Designing a minibinder against a DUF357 domain-containing protein

The binder covers a mostly helical face of a DUF357 domain-containing protein, where a strip of aliphatic and aromatic side chains runs between charged residues.

Target sequence: MRNGSDLKREAEKEIERMEGVFGSIEGEEGEVLRLARSYFEDSKYFFEKEDYLKSFEAAVISWAYVDALLHFGKARIPKELLKYFTVER

Starting sequence of the 88-residue minibinder: SREEREKLRRLFEEYVAAIRRGASPEEIERIKRELRSVPENEGLLYVYAAVIAGLRASGMLPDDPDFLERLFDRIEERFAEAIRRASQ

The predicted pose of the binder on its target:
């Protein structure tokens, strides 16, 4: 059973977090950053289609690509957003 | 299963290659439709395959197993927490 409405709040939280990230991220445009943005757009697309599981999945993929960019020093975000990523540990 | 993981990996590598060469929206959507055929109860596997394939194809899959472990642990935590909250 696909439980899209039960995950709506969780997908919304992930999208809001990633919207803040992409609004402030600094880094060279490369393949991984483009992938991160593409998956974020996918997340919003699935959210509008009320497929909240797929929306959540795409947002987590986008997050993971940003986390890798931060780990390798290929991108930077404001310090207050680092708490959402593994690089701050 | 192992075979499903390999199929997902190949599809995601195709997706990354398409993004890399600036493929048309139509080609991108075709690849996405094939990816969406993955069973929904395998959502965590889907996320793993996507992340590994994208980082590998972009030359950013690290020789740092501690980083990969932390990344995947955090992904698992997010899925577990989201599923738990959604089922309440």
């Amino acid at each position: 059973m696909r439980n899209g409405s039960d995950l709506k709040r969780e997908a919304e939280k992930e999208i809001e977090r990633m919207e803040g990230v992409f609004g402030s991220i600094e880094g060279e445009e490369g393949e991984v950053l483009r992938l991160a943005r593409s998956y974020f757009e996918d997340s919003k697309y699935f959210f509008e289609k009320e497929d909240y599981l797929k929306s959540f999945e795409a947002a987590v993929i986008s997050w993971a690509y940003v986390d890798a960019l931060l780990h390798f020093g290929k991108a930077r975000i404001p310090k207050e957003l680092l708490k959402y990523f593994t690089v701050e540990r | 299963s192992r075979e499903e993981r390999e199929k997902l990996r190949r599809l995601f590598e195709e997706y990354v290659a398409a993004i890399r060469r600036g493929a048309s929206p139509e080609e991108i959507e075709r690849i996405k439709r094939e990816l969406r055929s993955v069973p929904e109860n395998e959502g965590l596997l889907y996320v793993y395959a996507a992340v590994i394939a994208g980082l590998r194809a972009s030359g950013m899959l690290p020789d740092d197993p501690d980083f990969l472990e932390r990344l995947f642990d955090r992904i698992e935590e997010r899925f577990a927490e989201a599923i738990r909250r959604a089922s309440q």

At the start, binder helix 3 lies against target I61, A64, Y65 and A68, and the following loop reaches target V32 and F72. Binder helix 4 runs from target H71, across W63, V60 and F56, to a charged patch around E10 and E14. All structures and outcomes here come from computation, with none measured in an experiment. Each variant adds a few swaps to the parent sequence, meaning the best design so far, and is compared with it.

1. What does Y15L+E40P+F67L do to the binder? It is predicted to be damaging, so the parent sequence stays. Binder F67, in helix 4, rests against target D67, A68 and H71, whereas leucine keeps only H71. Binder I83 picks up target M1, and positions 15 and 40 have no lasting target contact before or after. Losing the broad aromatic ring is a plausible cause, though the swaps are not tested separately.

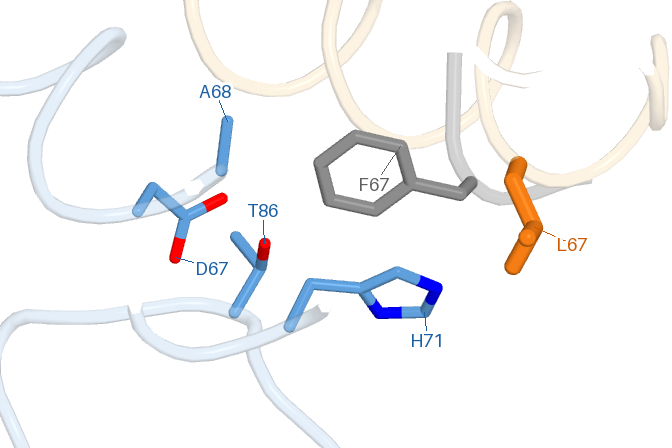
F67L is shown with target D67, A68 and H71, with the old side chain gray, the new one orange and target residues blue. Here and below, any dashes link polar atoms that lie close in one sampled model; some don't hold up in repeat predictions, and the text doesn't count them.

2. How does D64L+F79D fare? This variant is expected to be a much weaker binder and is dropped. In the parent sequence, loop residue D64 only grazes target H71, while F79 in helix 4 sits on target F56, E57 and V60. The variant cannot be placed reliably on the target. Aspartate at 79 probably removes nonpolar cover while bringing a negative charge beside target E57.

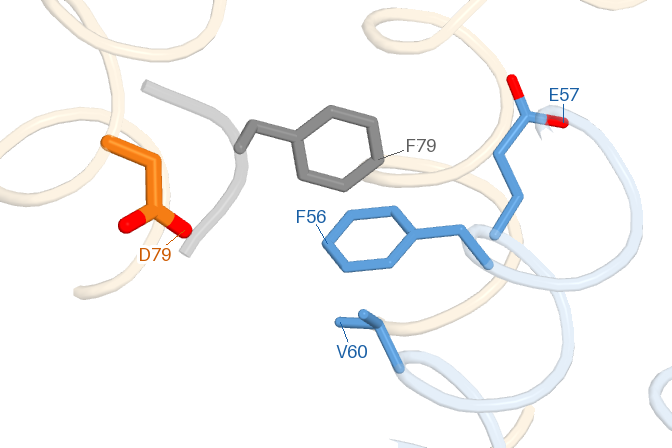
F79D is overlaid on the parent pose beside target F56, E57 and V60.

3. What follows from R78M+R85K+A86I, all in helix 4? The set is predicted to be tolerated, with no clear gain, and is not kept. Binder R78 forms a salt bridge with target E14 and leans on W63, but lies near the positive R17. Methionine gives up both charge interactions and touches target V60 and W63, perhaps an even trade. Binder K85 preserves the salt bridge to target E10, and I86 adds target D6 to the existing L7 contact.

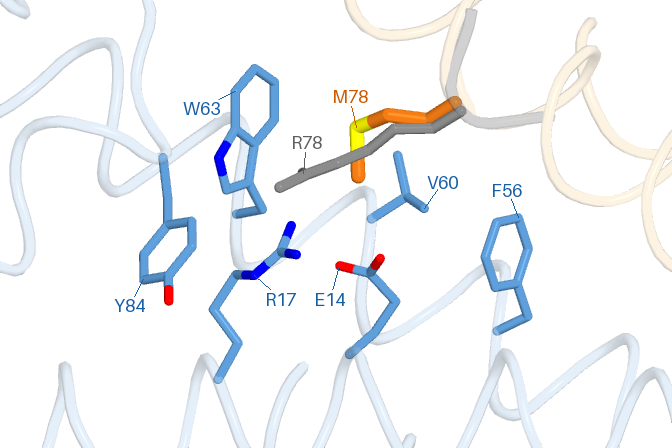
R78M is shown among target E14, R17, V60 and W63.

4. Does Y46N+A50W+R78D help or hurt? It is predicted to be severely damaging, and no dependable bound arrangement emerges. In helix 3 of the parent sequence, Y46 covers target E57 and I61, while A50 touches I61 and makes a backbone hydrogen bond with target Y65. Tryptophan may not fit that close approach, and aspartate at 78 could repel target E14. Any of these swaps might be responsible.

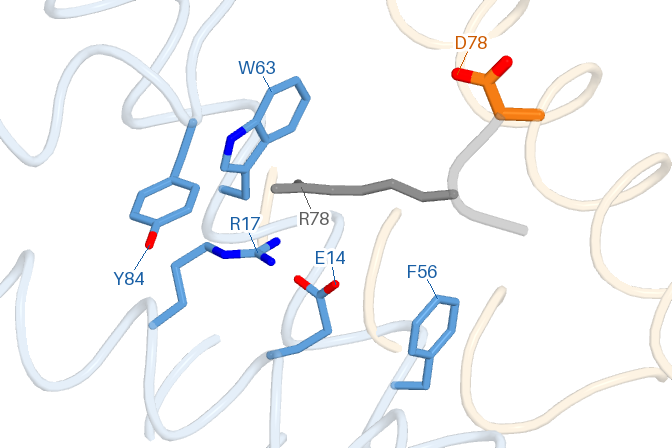
R78D is overlaid on the parent pose near target E14, R17 and W63.

5. What is the effect of I19V+M60I+A86S? A weaker binder is expected. Binder M60 reaches from its loop to target V32, A68, L69 and F72, but isoleucine retains only V32 and F72, suggesting that a long, flexible chain fills this hollow better. Serine at 86 exchanges target L7 for D6, and position 19 stays out of regular contact.

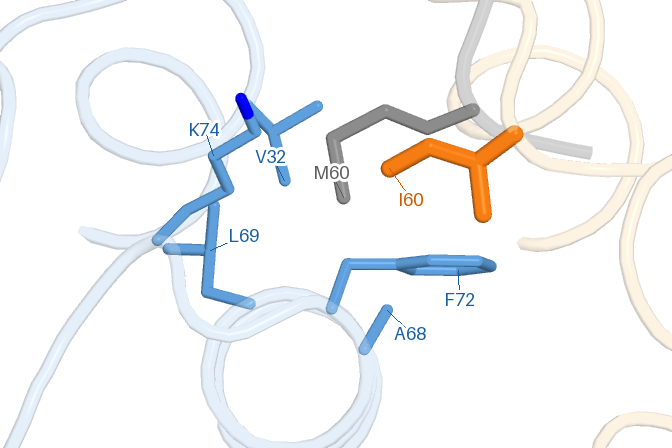
M60I is shown with target V32, A68, L69 and F72.

6. How does Y15L+A82E+A86S compare with the parent sequence? It is expected to bind far more weakly, and its position on the target is uncertain. Before the swaps, binder A82 in helix 4 nestles against target E10 and F56, A86 meets target L7, and Y15 has no stable partner. A glutamate between an acid and an aromatic ring is a likely liability, although the other swaps may contribute.

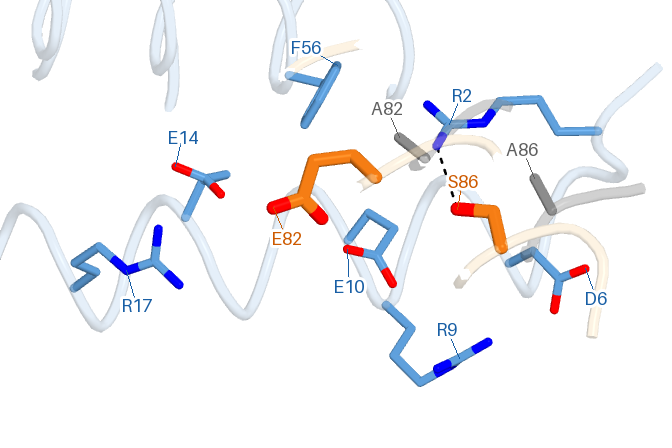
A82E+A86S is shown near target D6, E10 and F56.

7. What happens with Y15I+V47I+G54Y? These swaps are predicted to be highly damaging, leaving no trustworthy model of the complex. In helix 3 of the parent sequence, V47 lies on target E57 and I61, and G54 brushes target L35 and Y65. Larger side chains there, especially a rigid tyrosine ring, may hold the helices apart. Binder position 15 could instead matter through the fold.

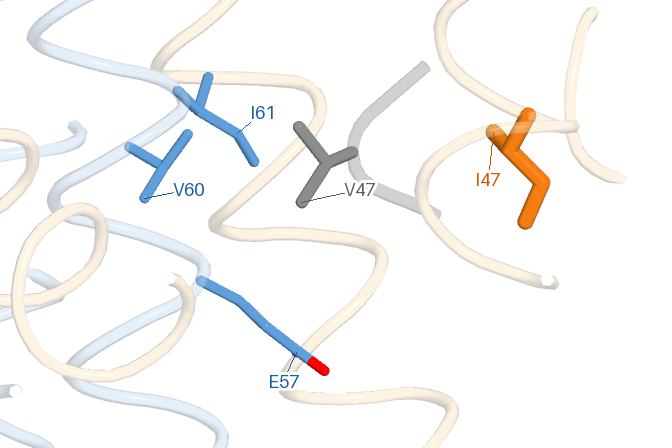
V47I is overlaid on the parent pose beside target E57, V60 and I61.

8. Where does R20A+F79Y leave the design? It is expected to be a weaker binder. Tyrosine at 79 keeps target F56 and E57 and adds a hydrogen bond to E57, but loses V60. Binder A20 now skims target E31, and I75 gains target W63. The new hydrogen bond may be a poor exchange for the nonpolar fit of phenylalanine.

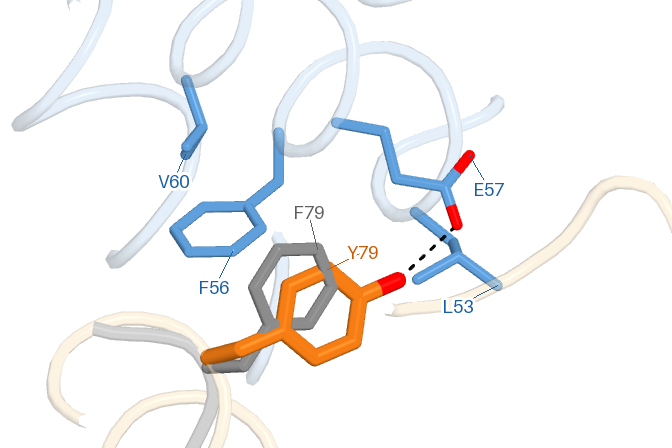
F79Y is shown with target F56, E57 and V60.

9. What comes of Y15V+S58H+L71V? The combination is predicted to be damaging. Binder L71 in helix 4 spans target W63, A64 and D67, while the shorter valine reaches only W63. Histidine at 58 firms up faint contacts with target E31, V32 and L35, and binder M60, R74 and I75 also gain contacts. The loss at the center may outweigh these gains, although an indirect effect of Y15V cannot be excluded.

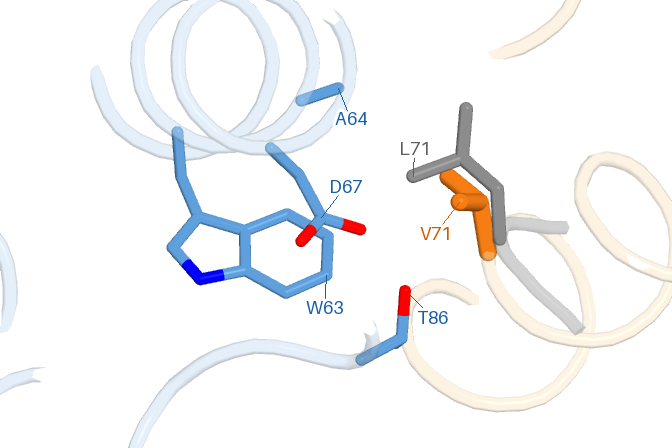
L71V is shown beside target W63, A64 and D67.

10. How does the design respond to A57I+R74H? A much weaker binder is expected. Isoleucine at 57, in helix 3, loses alanine's faint touch on target E31. Histidine at 74, in helix 4, keeps arginine's contacts with target W63 and T86 and adds a hydrogen bond to R89. These contacts do not explain so large a decline.

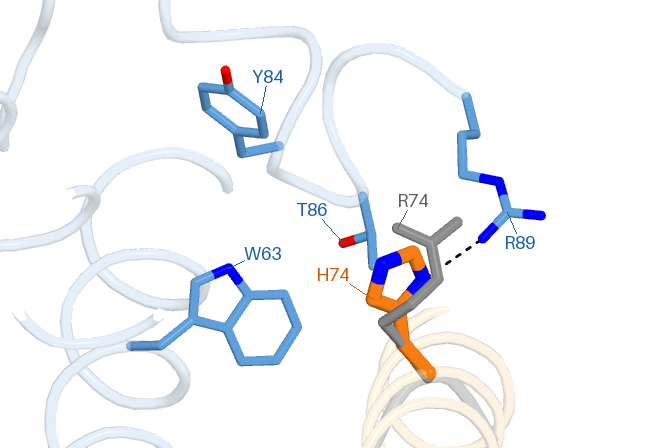
R74H is shown with target W63, T86 and R89.

11. What difference does P62V+A86H make? It is predicted to be damaging. Valine at 62 meets target F72 just as proline does, and histidine at 86 keeps target L7 while adding D6, so the contacts offer no clear cause. One possibility is that proline's rigidity helps shape the binder loop carrying M60.

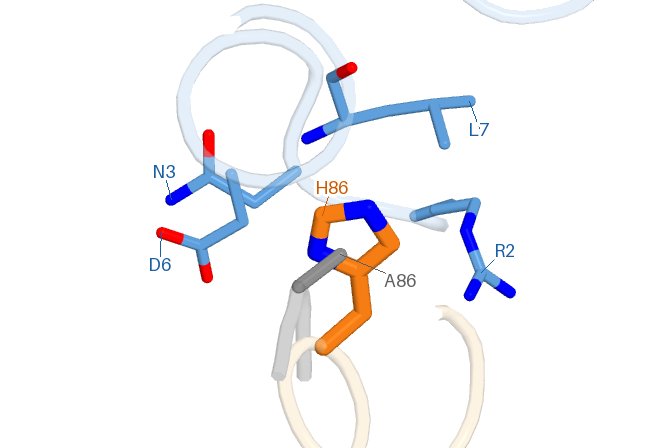
A86H is shown near target R2, D6 and L7.

12. How does G43W+R74N turn out? The variant is expected to be a weaker binder. Despite its size, tryptophan at loop position 43 only skims target L53 and E57, where glycine skims E57. Asparagine at 74 still meets target W63 and T86, and binder R78 gains a hydrogen bond to the backbone of target Y84. The contacts leave the decline unexplained, though the loop may need glycine's flexibility.

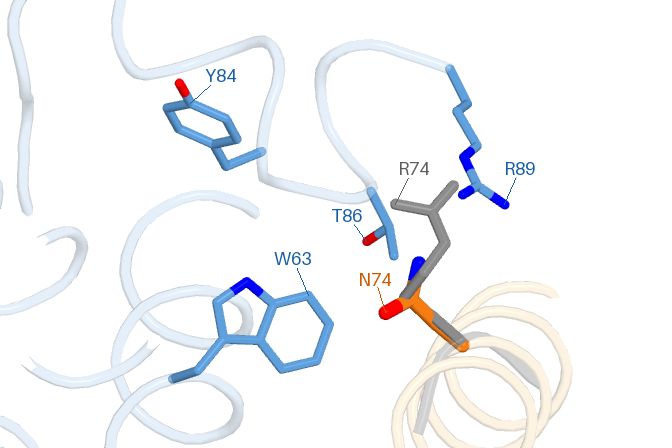
R74N is shown with target W63, Y84 and T86.

13. What is the result of R70S+R78Y+F79W in helix 4? It is predicted to be very damaging. Tyrosine at 78 replaces the salt bridge to target E14 with a hydrogen bond and lies on V60 and W63, while tryptophan at 79 keeps phenylalanine's partners. Serine at 70 loses light contacts with target H71 and T86, and binder F67 and L71 both let go of target D67. Bulky neighboring rings may be shifting the whole helix.

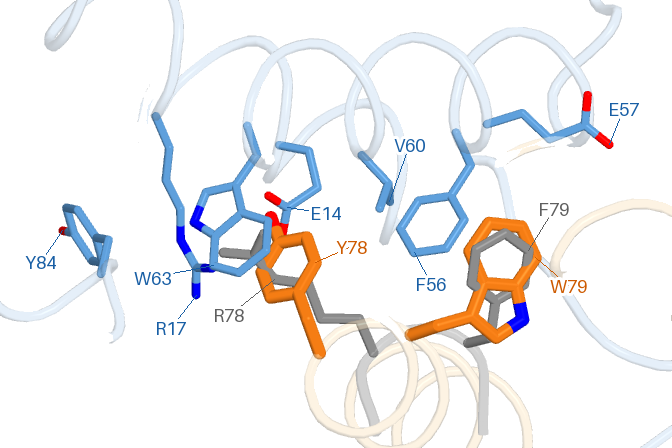
R78Y+F79W is shown against target E14, F56, V60 and W63.

14. What does Y46Q+G54M+R78M bring? It is predicted to be tolerated, about level with the parent sequence, which is retained. Methionine at 54 reaches target V32, Y65 and A68, where glycine offers little, and M78 again lies on target V60 and W63. However, glutamine at 46 hardly meets target E57 and I61, binder V51 loses target I61 and A64, and binder L55 loses target Y65. Gains and losses appear to cancel.

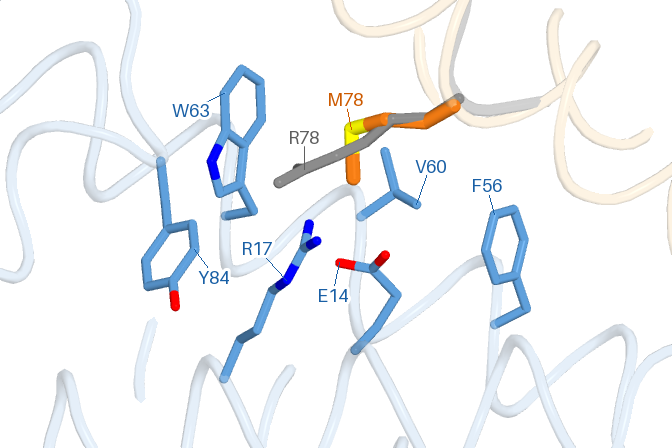
R78M is shown beside target E14, V60 and W63.

15. Does R36Y+A82K+R85N help or hurt? It is expected to give a far weaker binder, with no reliable placement on the target. Asparagine cannot reproduce the salt bridge from binder R85 to target E10, and lysine at 82 may be too long and polar for alanine's niche by target E10 and F56. Binder R36, in helix 2, has no consistent target contact to lose.

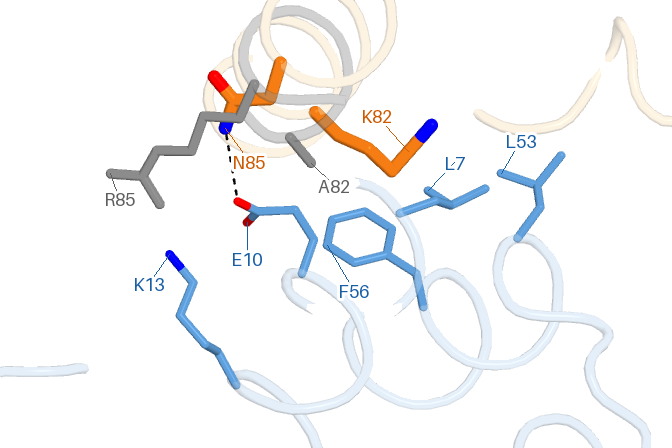
A82K+R85N is shown near target E10, K13 and F56.

16. How does R20W+F67Y fare? It is predicted to be advantageous and becomes the parent sequence. Tyrosine at 67 keeps a ring against target D67 and H71, and adds hydrogen bonds to the D67 side chain and the backbone of D67 and A68. Position 20, in helix 1, has no persistent target contact with either residue. F67Y is therefore the likelier source of the gain, though it is not tested alone.

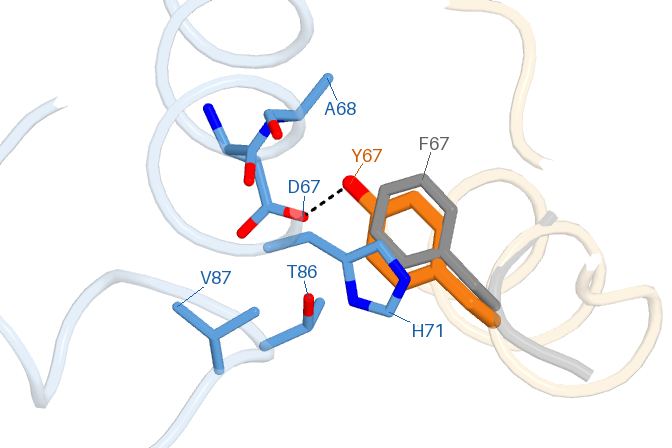
F67Y is shown with target D67, A68 and H71.

17. What happens when R74D+R78K+A82V is added? This variant is expected to be a stronger binder, and its swaps are kept. Valine at 82 holds target E10 and F56 and extends to R2 and L7. Lysine at 78 keeps the salt bridge to target E14 and adds V60, though R17 remains close. Aspartate at 74 stays on target W63 but loses the hydrogen bond that arginine makes to the backbone of target Y84 in this parent sequence. Binder E42 also gains a salt bridge with target R2. Fuller nonpolar packing may explain the improvement, but no single swap can be credited.

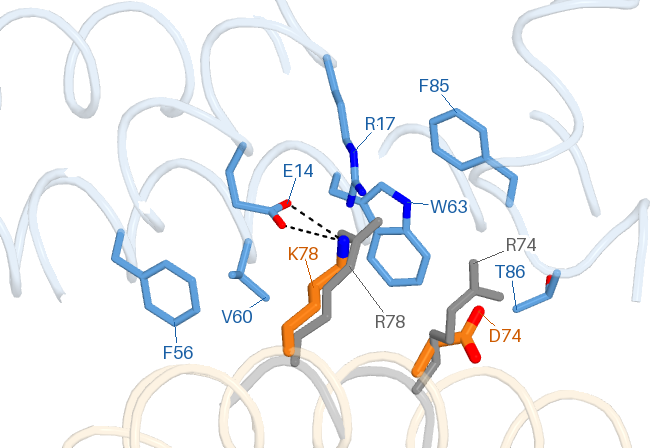
R74D+R78K is shown among target E14, R17, V60 and W63.

The best design overall carries R20W+F67Y+R74D+R78K+A82V and is expected to be a much stronger binder than the starting design.

Final sequence: SREEREKLRRLFEEYVAAIWRGASPEEIERIKRELRSVPENEGLLYVYAAVIAGLRASGMLPDDPDYLERLFDDIEEKFAEVIRRASQ

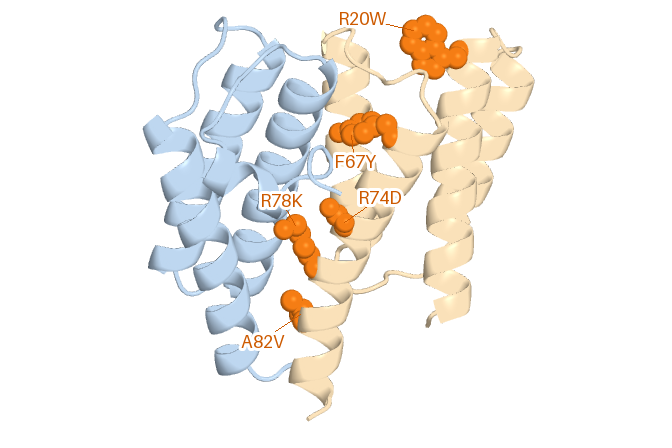
The final complex is shown with the target pale blue, the binder pale orange and the side chains that differ from the start as orange spheres.

The predictions favor a binder that keeps the target's nonpolar strip closely covered. Binder Y46, V47, A50, V51 and L55 do this from helix 3, M60 from the loop, and L71, I75 and F79 from helix 4. The preferred side chains are a flexible methionine at 60, a leucine with enough reach at 71 and a plain phenyl ring at 79. Toward the edges, the models favor a ring able to form hydrogen bonds at 67, a small nonpolar residue at 82 and a positive residue at 85 facing target E10. Position 78 appears to suit a long, flexible chain, with lysine reaching both target E14 and V60 and methionine tolerated.

The predictions argue against charge at binder positions 79 and 82, an acid or a ring at 78, large rings at 50 and 54, and shorter branched residues at 60 and 71. Because every variant combines swaps, each of these preferences remains an inference.